# Designing a minibinder against a bacterial TIGR00725 family protein

The target is a bacterial protein of the TIGR00725 family, or possibly one domain of it.

Target sequence: MKPETSSQRRRVIGVMGGARVSVEVENLAEELGRAIAGSGWVLLSGGRPAGVMQAASRGAAAAGGLVVGILPGRDPDDCAAGVTIAVATGLGDGRNLVNVLSADVVVALPGGAGTMSEVALAVKNRRPLVLLGNDPGPLVAAAEQAGRVRRAATVEQALEHIHELLGQ

The binding site is mostly helical. Target residues Ala113, Met116, Ala120, Val123, Pro138, Leu139 and Ala142 form a nonpolar surface, bordered by the charged Asp93, Lys124, Arg126 and Arg148.

Starting binder, 66 residues: GREEAKRLMRPYDGTDDGKMLNAVIIAADAEIEEKEERRAFVERSLSAGMINSNRAELAIMYLLSN

Computed backbone of the complex, before any changes:
């Protein structure tokens, strides 16, 4: 439990995952987005209308949640449907650090090299990480041993881990 | 050394292979101090298929340099 002088900002769950993924992973991402919104947390993603980013944004928006998209480009209108606040960075892949640093907990779903880059950044910056159906192998070994990484097979398990990692 | 590793890595900038290589380097550099453990980490990453032999050599060159 944090001291009374701590920030009262809303908690942010960063959702990472591939731009091209199976229907099963898209369904998982949509369910996760809905659950994050239903828990009163802000959903944060890379904001693009693709794969995990689009599915999670759709789910959270359908549940009335606040959805922040941190976009690589310069045009906020390039965001996924359901994004509430589009942040145009113009940083390209460099915006991944903004996503990671802005998240109180990162949830990583299956994805490619871009997702692995975000996992490595989360490890480096000591952000708590939940792996939902994703196994980044050796990248997380030390962080997992240190208790900063949790594994989930279901959205329910992911939410339990998020609650614990947030101290709720 | 490290500068030569950076130079040899430039052609990978922006590619998936470069992103994976950087992910391995970032994770090792952040969590592992000992050079022998860094080498072992890179070898596990190679065995896991995250990088190939050429990129493993670049990662080792970077991580074991002062």
């Amino acid at each position: 439990m944090k001291p009374e002088t701590s920030s009262q900002r809303r908690r942010v769950i960063g959702v990472m995952g591939g731009a091209r993924v199976s229907v099963e992973v898209e369904n998982l991402a949509e369910e996760l987005g809905r659950a994050i919104a239903g828990s009163g947390w802000v959903l944060l993603s890379g904001g693009r209308p693709a794969g995990v980013m689009q599915a999670a944004s759709r789910g959270a928006a359908a549940a009335g949640g606040l959805v922040v998209g941190i976009l690589p480009g310069r045009d906020p209108d390039d965001c996924a449907a359901g994004v509430t606040i589009a942040v145009a960075t113009g940083l390209g892949d460099g915006r991944n650090l903004v996503n990671v640093l802005s998240a109180d907990v990162v949830v990583a779903l299956p994805g490619g090299a871009g997702t692995m880059s975000e996992v490595a950044l989360a490890v480096k910056n000591r952000r708590p990480l939940v792996l939902l159906g994703n196994d980044p192998g050796p990248l997380v070994a030390a962080a997992e041993q240190a208790g900063r990484v949790r594994r989930a097979a279901t959205v329910e398990q992911a939410l339990e881990h998020i609650h614990e990692l947030l101290g709720q | 050394g490290r500068e030569e590793a950076k130079r040899l890595m430039r052609p990978y900038d922006g590619t998936d292979d470069g992103k994976m290589l950087n992910a391995v380097i970032i994770a090792a550099d952040a969590e592992i101090e000992e050079k022998e453990e860094r080498r072992a980490f890179v070898e596990r990453s190679l065995s896991a298929g995250m990088i190939n032999s050429n990129r493993a050599e670049l990662a080792i060159m970077y991580l074991l340099s002062n």

The binder meets this site mainly through helix 2, with support from helix 3 and the loop after it. Each candidate is made from the baseline, the best design so far, and compared with it. The structures and binding effects described here may be plausible, but all are computed rather than measured.

## Helix 2 and the target's basic edge

The first candidate changes binder Ala30, which rests against target Lys124, to Glu. This mutation is predicted to impair binding severely. The model finds no reliable bound arrangement. Although an acid beside a lysine looks attractive, there may be too little room for the longer side chain.

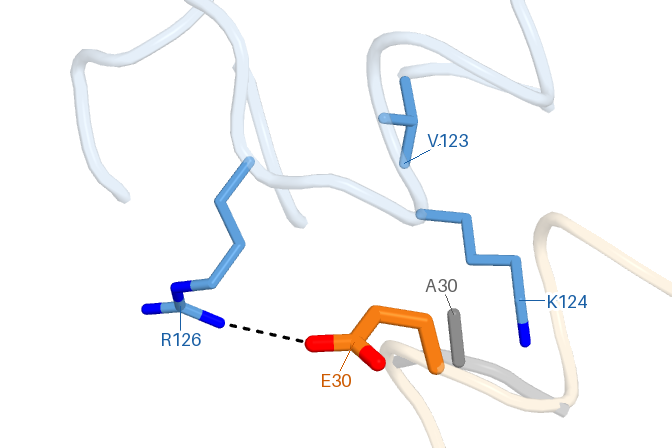
Ala30 to Glu near target Val123, Lys124 and Arg126, with the old side chain in gray, the new one in orange and target residues in blue. Dashes in these pictures mark polar contacts in a single prediction; the description keeps to bonds found in a majority of the models.

The next pairs Asp16 to Ile with Ala23 to Leu, at binder positions that touch target Ala113 and Leu139, respectively. The double change is predicted to hurt binding badly. The binder's placement becomes uncertain, perhaps through crowding by leucine or loss of the aspartate.

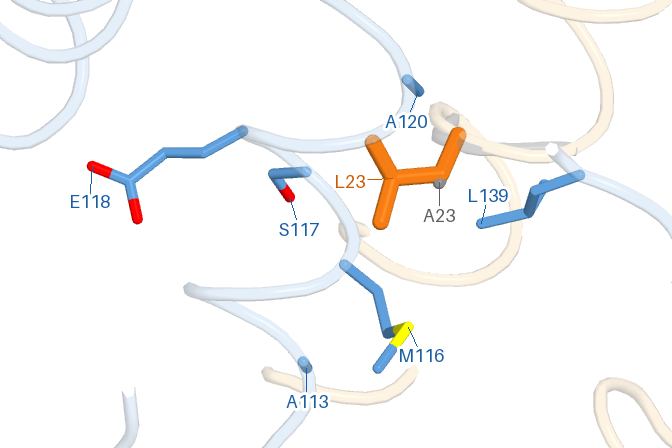
Ala23 to Leu, overlaid on the baseline pose, with target Ala113, Met116, Ser117, Glu118, Ala120 and Leu139.

Binder Glu31 lies against target Val123 and Ala142 and forms a salt bridge with Arg148. Given Glu31 to Asp, the candidate is expected to fall far short of the baseline in binding. Aspartate pairs with both target Arg126 and Arg148 and still meets Ala142, but loses Val123. Charge alone seems insufficient without glutamate's extra methylene.

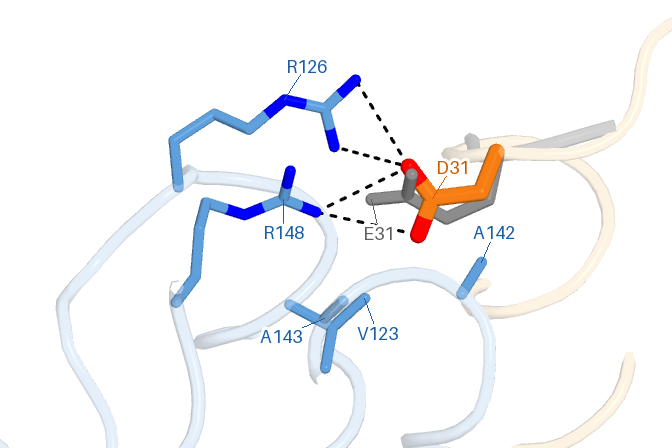
Glu31 to Asp, with target Val123, Arg126, Ala142, Ala143 and Arg148.

Another candidate changes the same salt-bridging Glu31 to Trp. This is computed to weaken binding greatly. Tryptophan hydrogen-bonds to the backbone of target Val123 and spreads over that residue, Arg126, Ala142, Ala143, Ala146 and Arg148. The broader contact apparently cannot make up for the missing salt bridge.

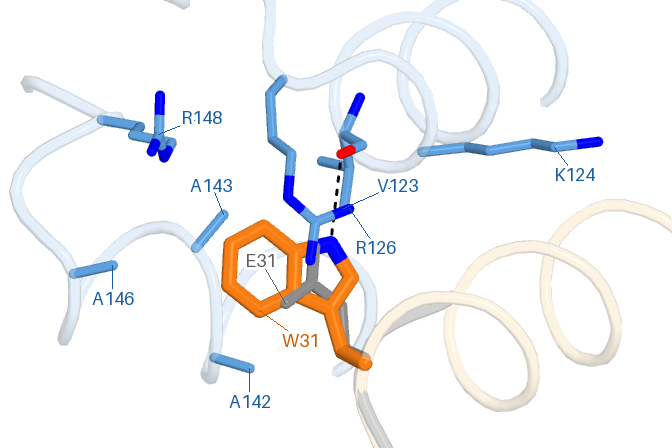
Glu31 to Trp, with target Val123, Lys124, Arg126, Ala142, Ala143, Ala146 and Arg148.

## Helix 3 at target Pro138, and the flanks of helix 2

Binder Arg44, which only grazes target Pro138, is changed to Lys. The change is predicted to be about neutral for binding. Lysine brushes the proline in the same way and keeps the charge, which may explain the tolerance. The starting design remains the baseline.

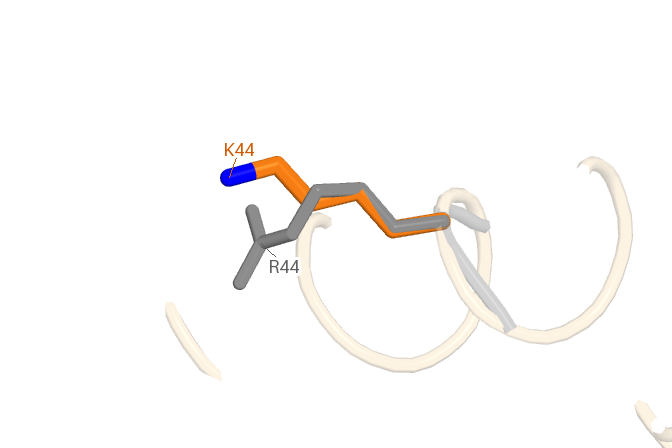
Arg44 to Lys, with no target residue near enough to draw.

Arg44 to Lys is then combined with Asp16 to Ser, at the binder's contact with target Ala113. With both mutations, the candidate is expected to bind less well than the baseline. Ser16 scarcely reaches the alanine, and Lys44 makes no lasting contact. Since the lysine alone changes little, the smaller, uncharged serine is the likelier cause.

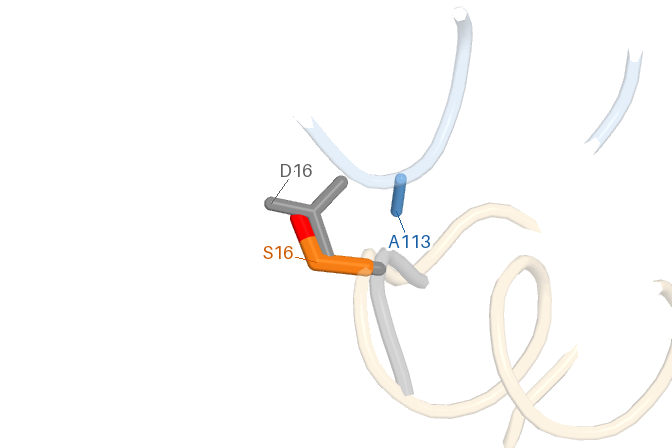
Asp16 to Ser, with target Ala113.

The next candidate carries Glu31 to Lys and Phe41 to Met. In the baseline, the glutamate pairs with target Arg148, while the phenylalanine covers target Pro138 and Leu139. Together the mutations are expected to impair binding severely. No dependable complex emerges. Repulsion from the target's arginines is a plausible cause, though losing the aromatic ring may also matter.

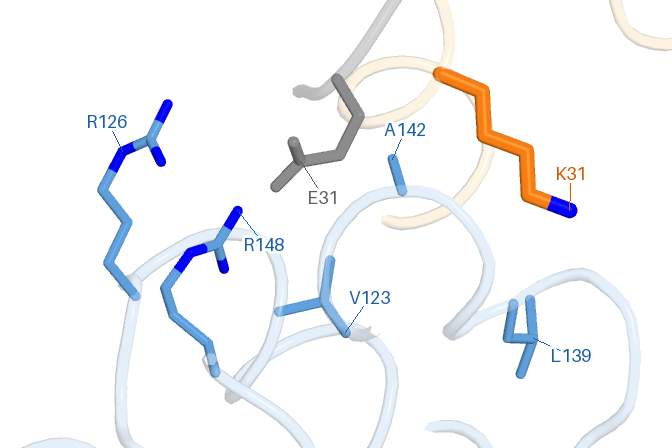
Glu31 to Lys, overlaid on the baseline pose, with target Val123, Arg126, Leu139, Ala142 and Arg148.

Binder Ser45 makes only glancing contact with target Pro138. The Ser45 to Trp change is predicted to hurt binding badly. The model cannot place this candidate with confidence, possibly because the large indole does not fit where serine sits.

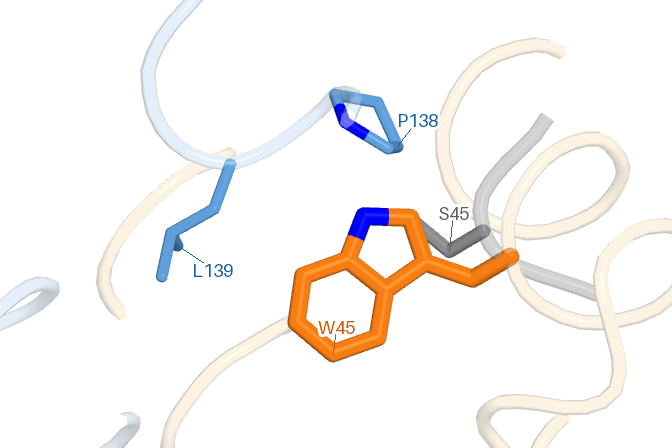
Ser45 to Trp, with target Pro138 and Leu139.

Phe41 to Val replaces the binder's ring over target Pro138 and Leu139. Given this mutation, the candidate is expected to fall short of the baseline in binding. Valine only skims Pro138. Binder Val24 takes over from Ala23 against target Leu139, and binder Arg44 settles onto Pro138, but these shifts seem not to replace the ring's nonpolar surface.

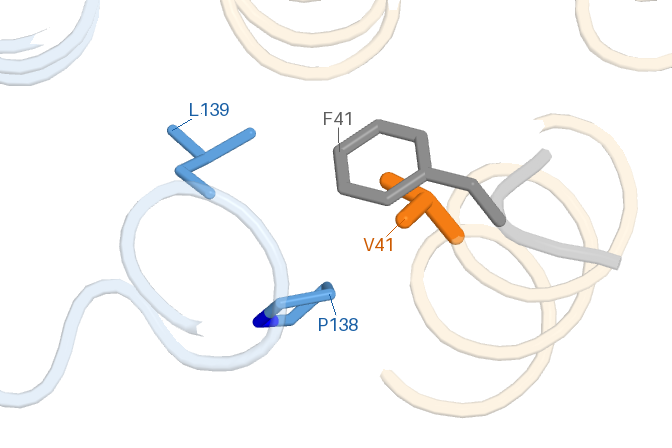
Phe41 to Val, with target Pro138 and Leu139.

## Along helix 2 and across the nonpolar surface

Binder Ala28, a helix 2 residue with no consistent target contact, is changed to Gly. This mutation is predicted to improve binding. Glycine makes no steady contact either, although binder Arg44 now rests on target Pro138. The contacts do not clearly explain the gain, and glycine usually destabilizes helices, but a small shift in helix packing is possible. This candidate becomes the baseline.

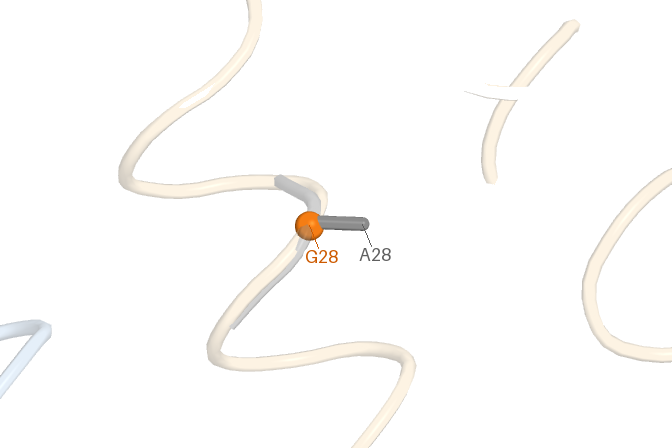
Ala28 to Gly, with no target residue near enough to draw.

Asp16 to Thr and Met20 to Phe come next, together. Both original binder residues touch target Ala113, and the methionine also meets target Met116. The paired change is computed to hurt binding greatly. There is no trustworthy pose to inspect. A rigid ring may fit poorly in place of flexible methionine, or the aspartate may be missed.

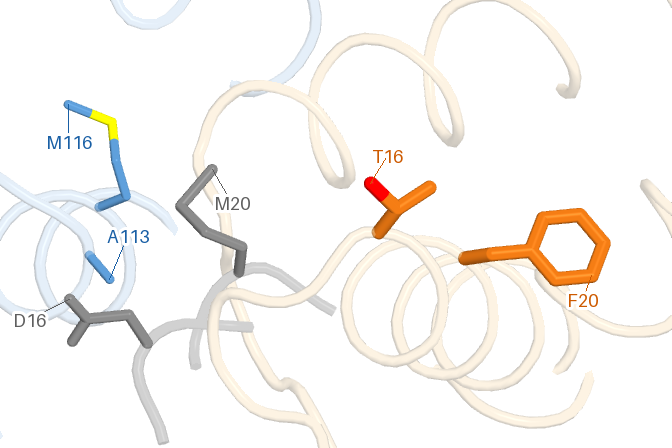
Met20 to Phe and Asp16 to Thr, overlaid on the baseline pose, with target Ala113 and Met116.

Binder Arg44 lies against target Pro138 in the Gly28 baseline. Given Arg44 to Lys in this setting, the candidate is expected to roughly equal the baseline in binding. Lysine keeps the contact, suggesting that either aliphatic stem serves. The baseline retains arginine.

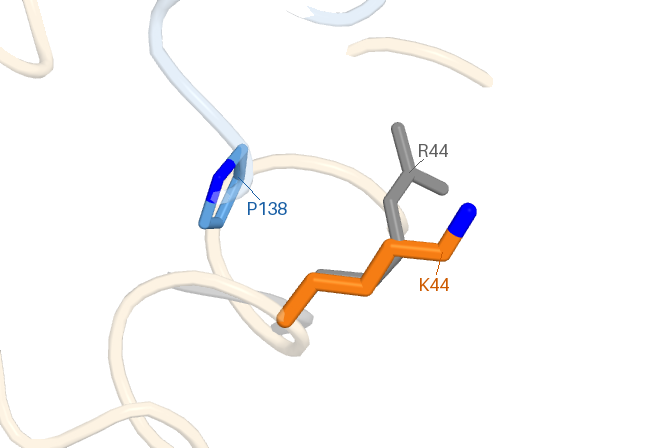
Arg44 to Lys, with target Pro138.

The following candidate combines Ala27 to Val with Arg55 to Lys. Binder Ala27 touches target Leu139, whereas Arg55, on binder helix 4, has no regular contact with the target. The pair is predicted to improve binding. Val27 reaches target Ala120 and Val123 as well as Leu139, while Lys55 stays out of the interface. Fuller nonpolar packing by valine is a reasonable explanation, but neither mutation is tested alone. Both join Gly28 in the baseline.

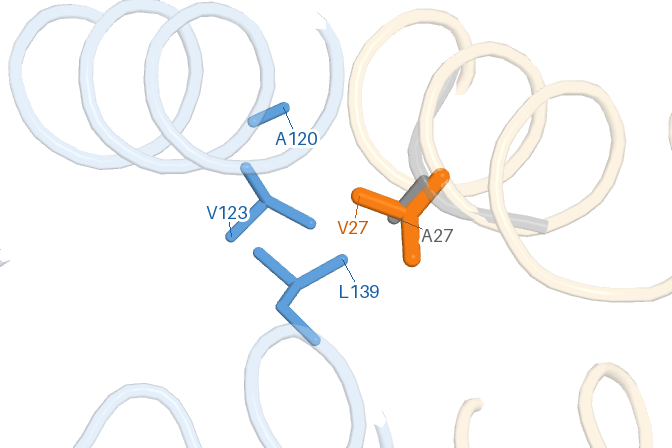
Ala27 to Val, with target Ala120, Val123 and Leu139.

Ile26 to Pro is paired with Phe41 to Leu. The binder's isoleucine leans on target Ala120 and Lys124, and its phenylalanine on target Pro138 and Leu139. This change is predicted to hurt binding severely. The bound arrangement is left unresolved. Proline lacks a backbone amide hydrogen and may disrupt helix 2, while leucine may cover less than the ring does.

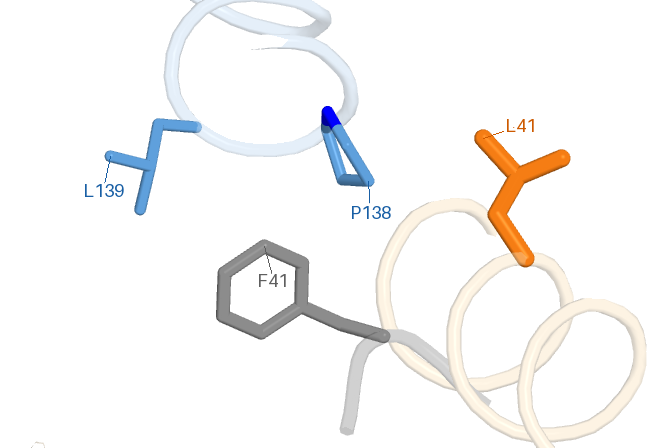
Phe41 to Leu, overlaid on the baseline pose, with target Pro138 and Leu139.

## The binder loop and the far end of helix 2

Binder Val27 sits among target Ala120, Val123 and Leu139, and Met50, in the binder loop, also touches that leucine. Given Val27 to Tyr and Met50 to Glu, the candidate is expected to bind far less well than the baseline. It yields no convincing pose. Tyrosine could overfill the space, and glutamate could put an unpaired charge against a nonpolar surface.

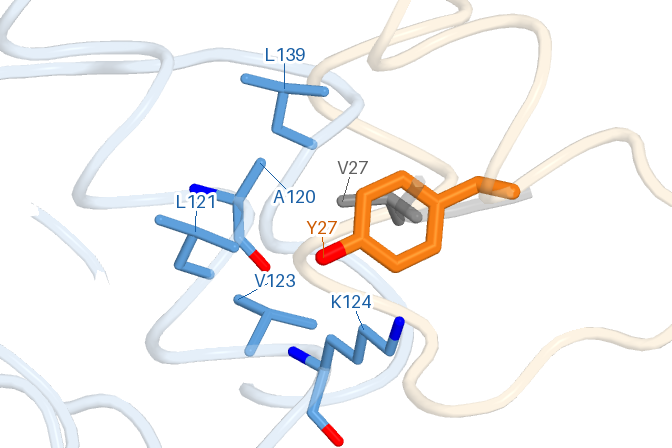
Val27 to Tyr, overlaid on the baseline pose, with target Ala120, Leu121, Val123, Lys124 and Leu139.

Glu31 to Asp returns alongside Met50 to Ile. In this baseline, the binder's glutamate contacts target Val123 and pairs with Arg148, while its methionine meets target Leu139. The mutations are computed to impair binding. Asp31 touches only target Ala142, with no salt bridge, and Ile50 lies on target Pro138 instead of Leu139. The shorter acid again looks unfavorable, though isoleucine may share responsibility.

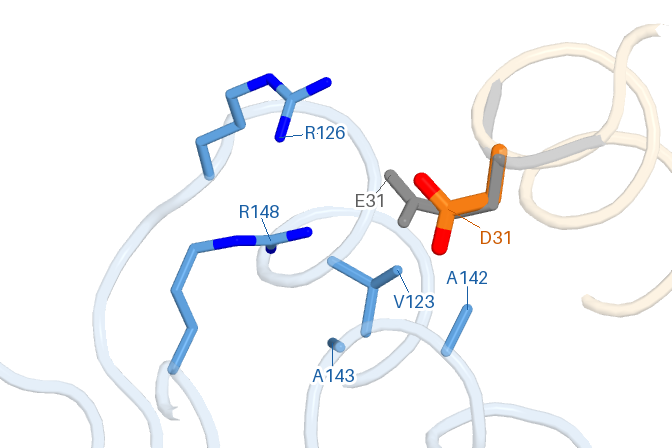
Glu31 to Asp, with target Val123, Arg126, Ala142, Ala143 and Arg148.

Glu31 to Lys, now alone, alters the same binder contact with target Val123 and Arg148. The change is predicted to hurt binding badly. The model gives no reliable complex, consistent with trading a salt bridge for repulsion near target Arg126 and Arg148.

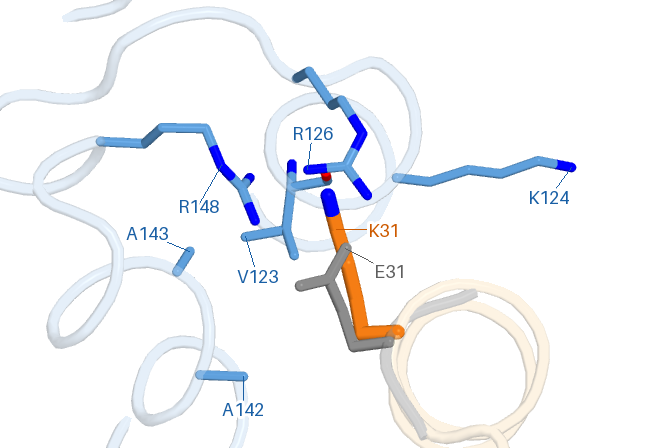
Glu31 to Lys, overlaid on the baseline pose, with target Val123, Lys124, Arg126, Ala142, Ala143 and Arg148.

## The interface as a whole

The best design carries Ala27 to Val, Ala28 to Gly and Arg55 to Lys. Its interface is modelled with confidence, and it is predicted to bind far better than the starting design.

Final sequence: GREEAKRLMRPYDGTDDGKMLNAVIIVGDAEIEEKEERRAFVERSLSAGMINSNKAELAIMYLLSN

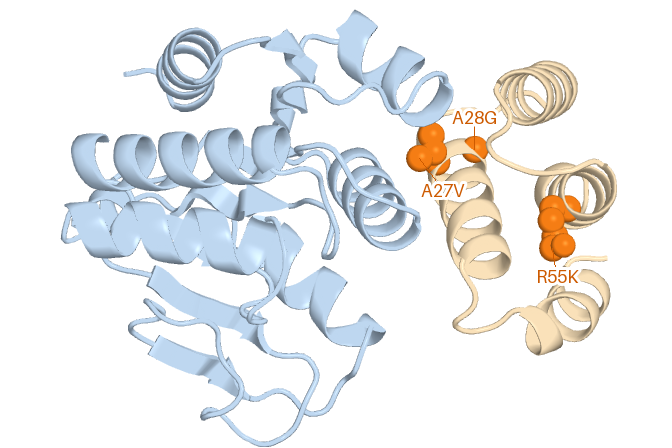
The final complex, with the target in pale blue, the binder in pale orange and side chains that differ from the start as orange spheres.

The predictions favor a binder with closely fitted nonpolar side chains at the center of the site. Valine at binder position 27 spans target Ala120, Val123 and Leu139, flanked by binder Met20, Ala23, Ile26 and a small Ala30. Phenylalanine at 41 covers target Pro138 and Leu139, supported by binder Ala48 and Met50. Glycine is favored over alanine at 28 for unclear reasons, and position 44 accepts arginine or lysine.

At the edges, the favored design keeps binder Asp16 against target Ala113 and binder Lys19 paired with target Asp93, although that lysine is never varied. Binder position 31 appears to need glutamate, which both reaches target Val123 and complements Arg148. The predictions argue against shortening that acid or removing its negative charge, shrinking Phe41 to valine, or placing glutamate at 30 or tryptophan at 45. Less directly, the paired mutations caution against proline within helix 2, bulky replacements at 20, 23 and 27, and an acid at 50.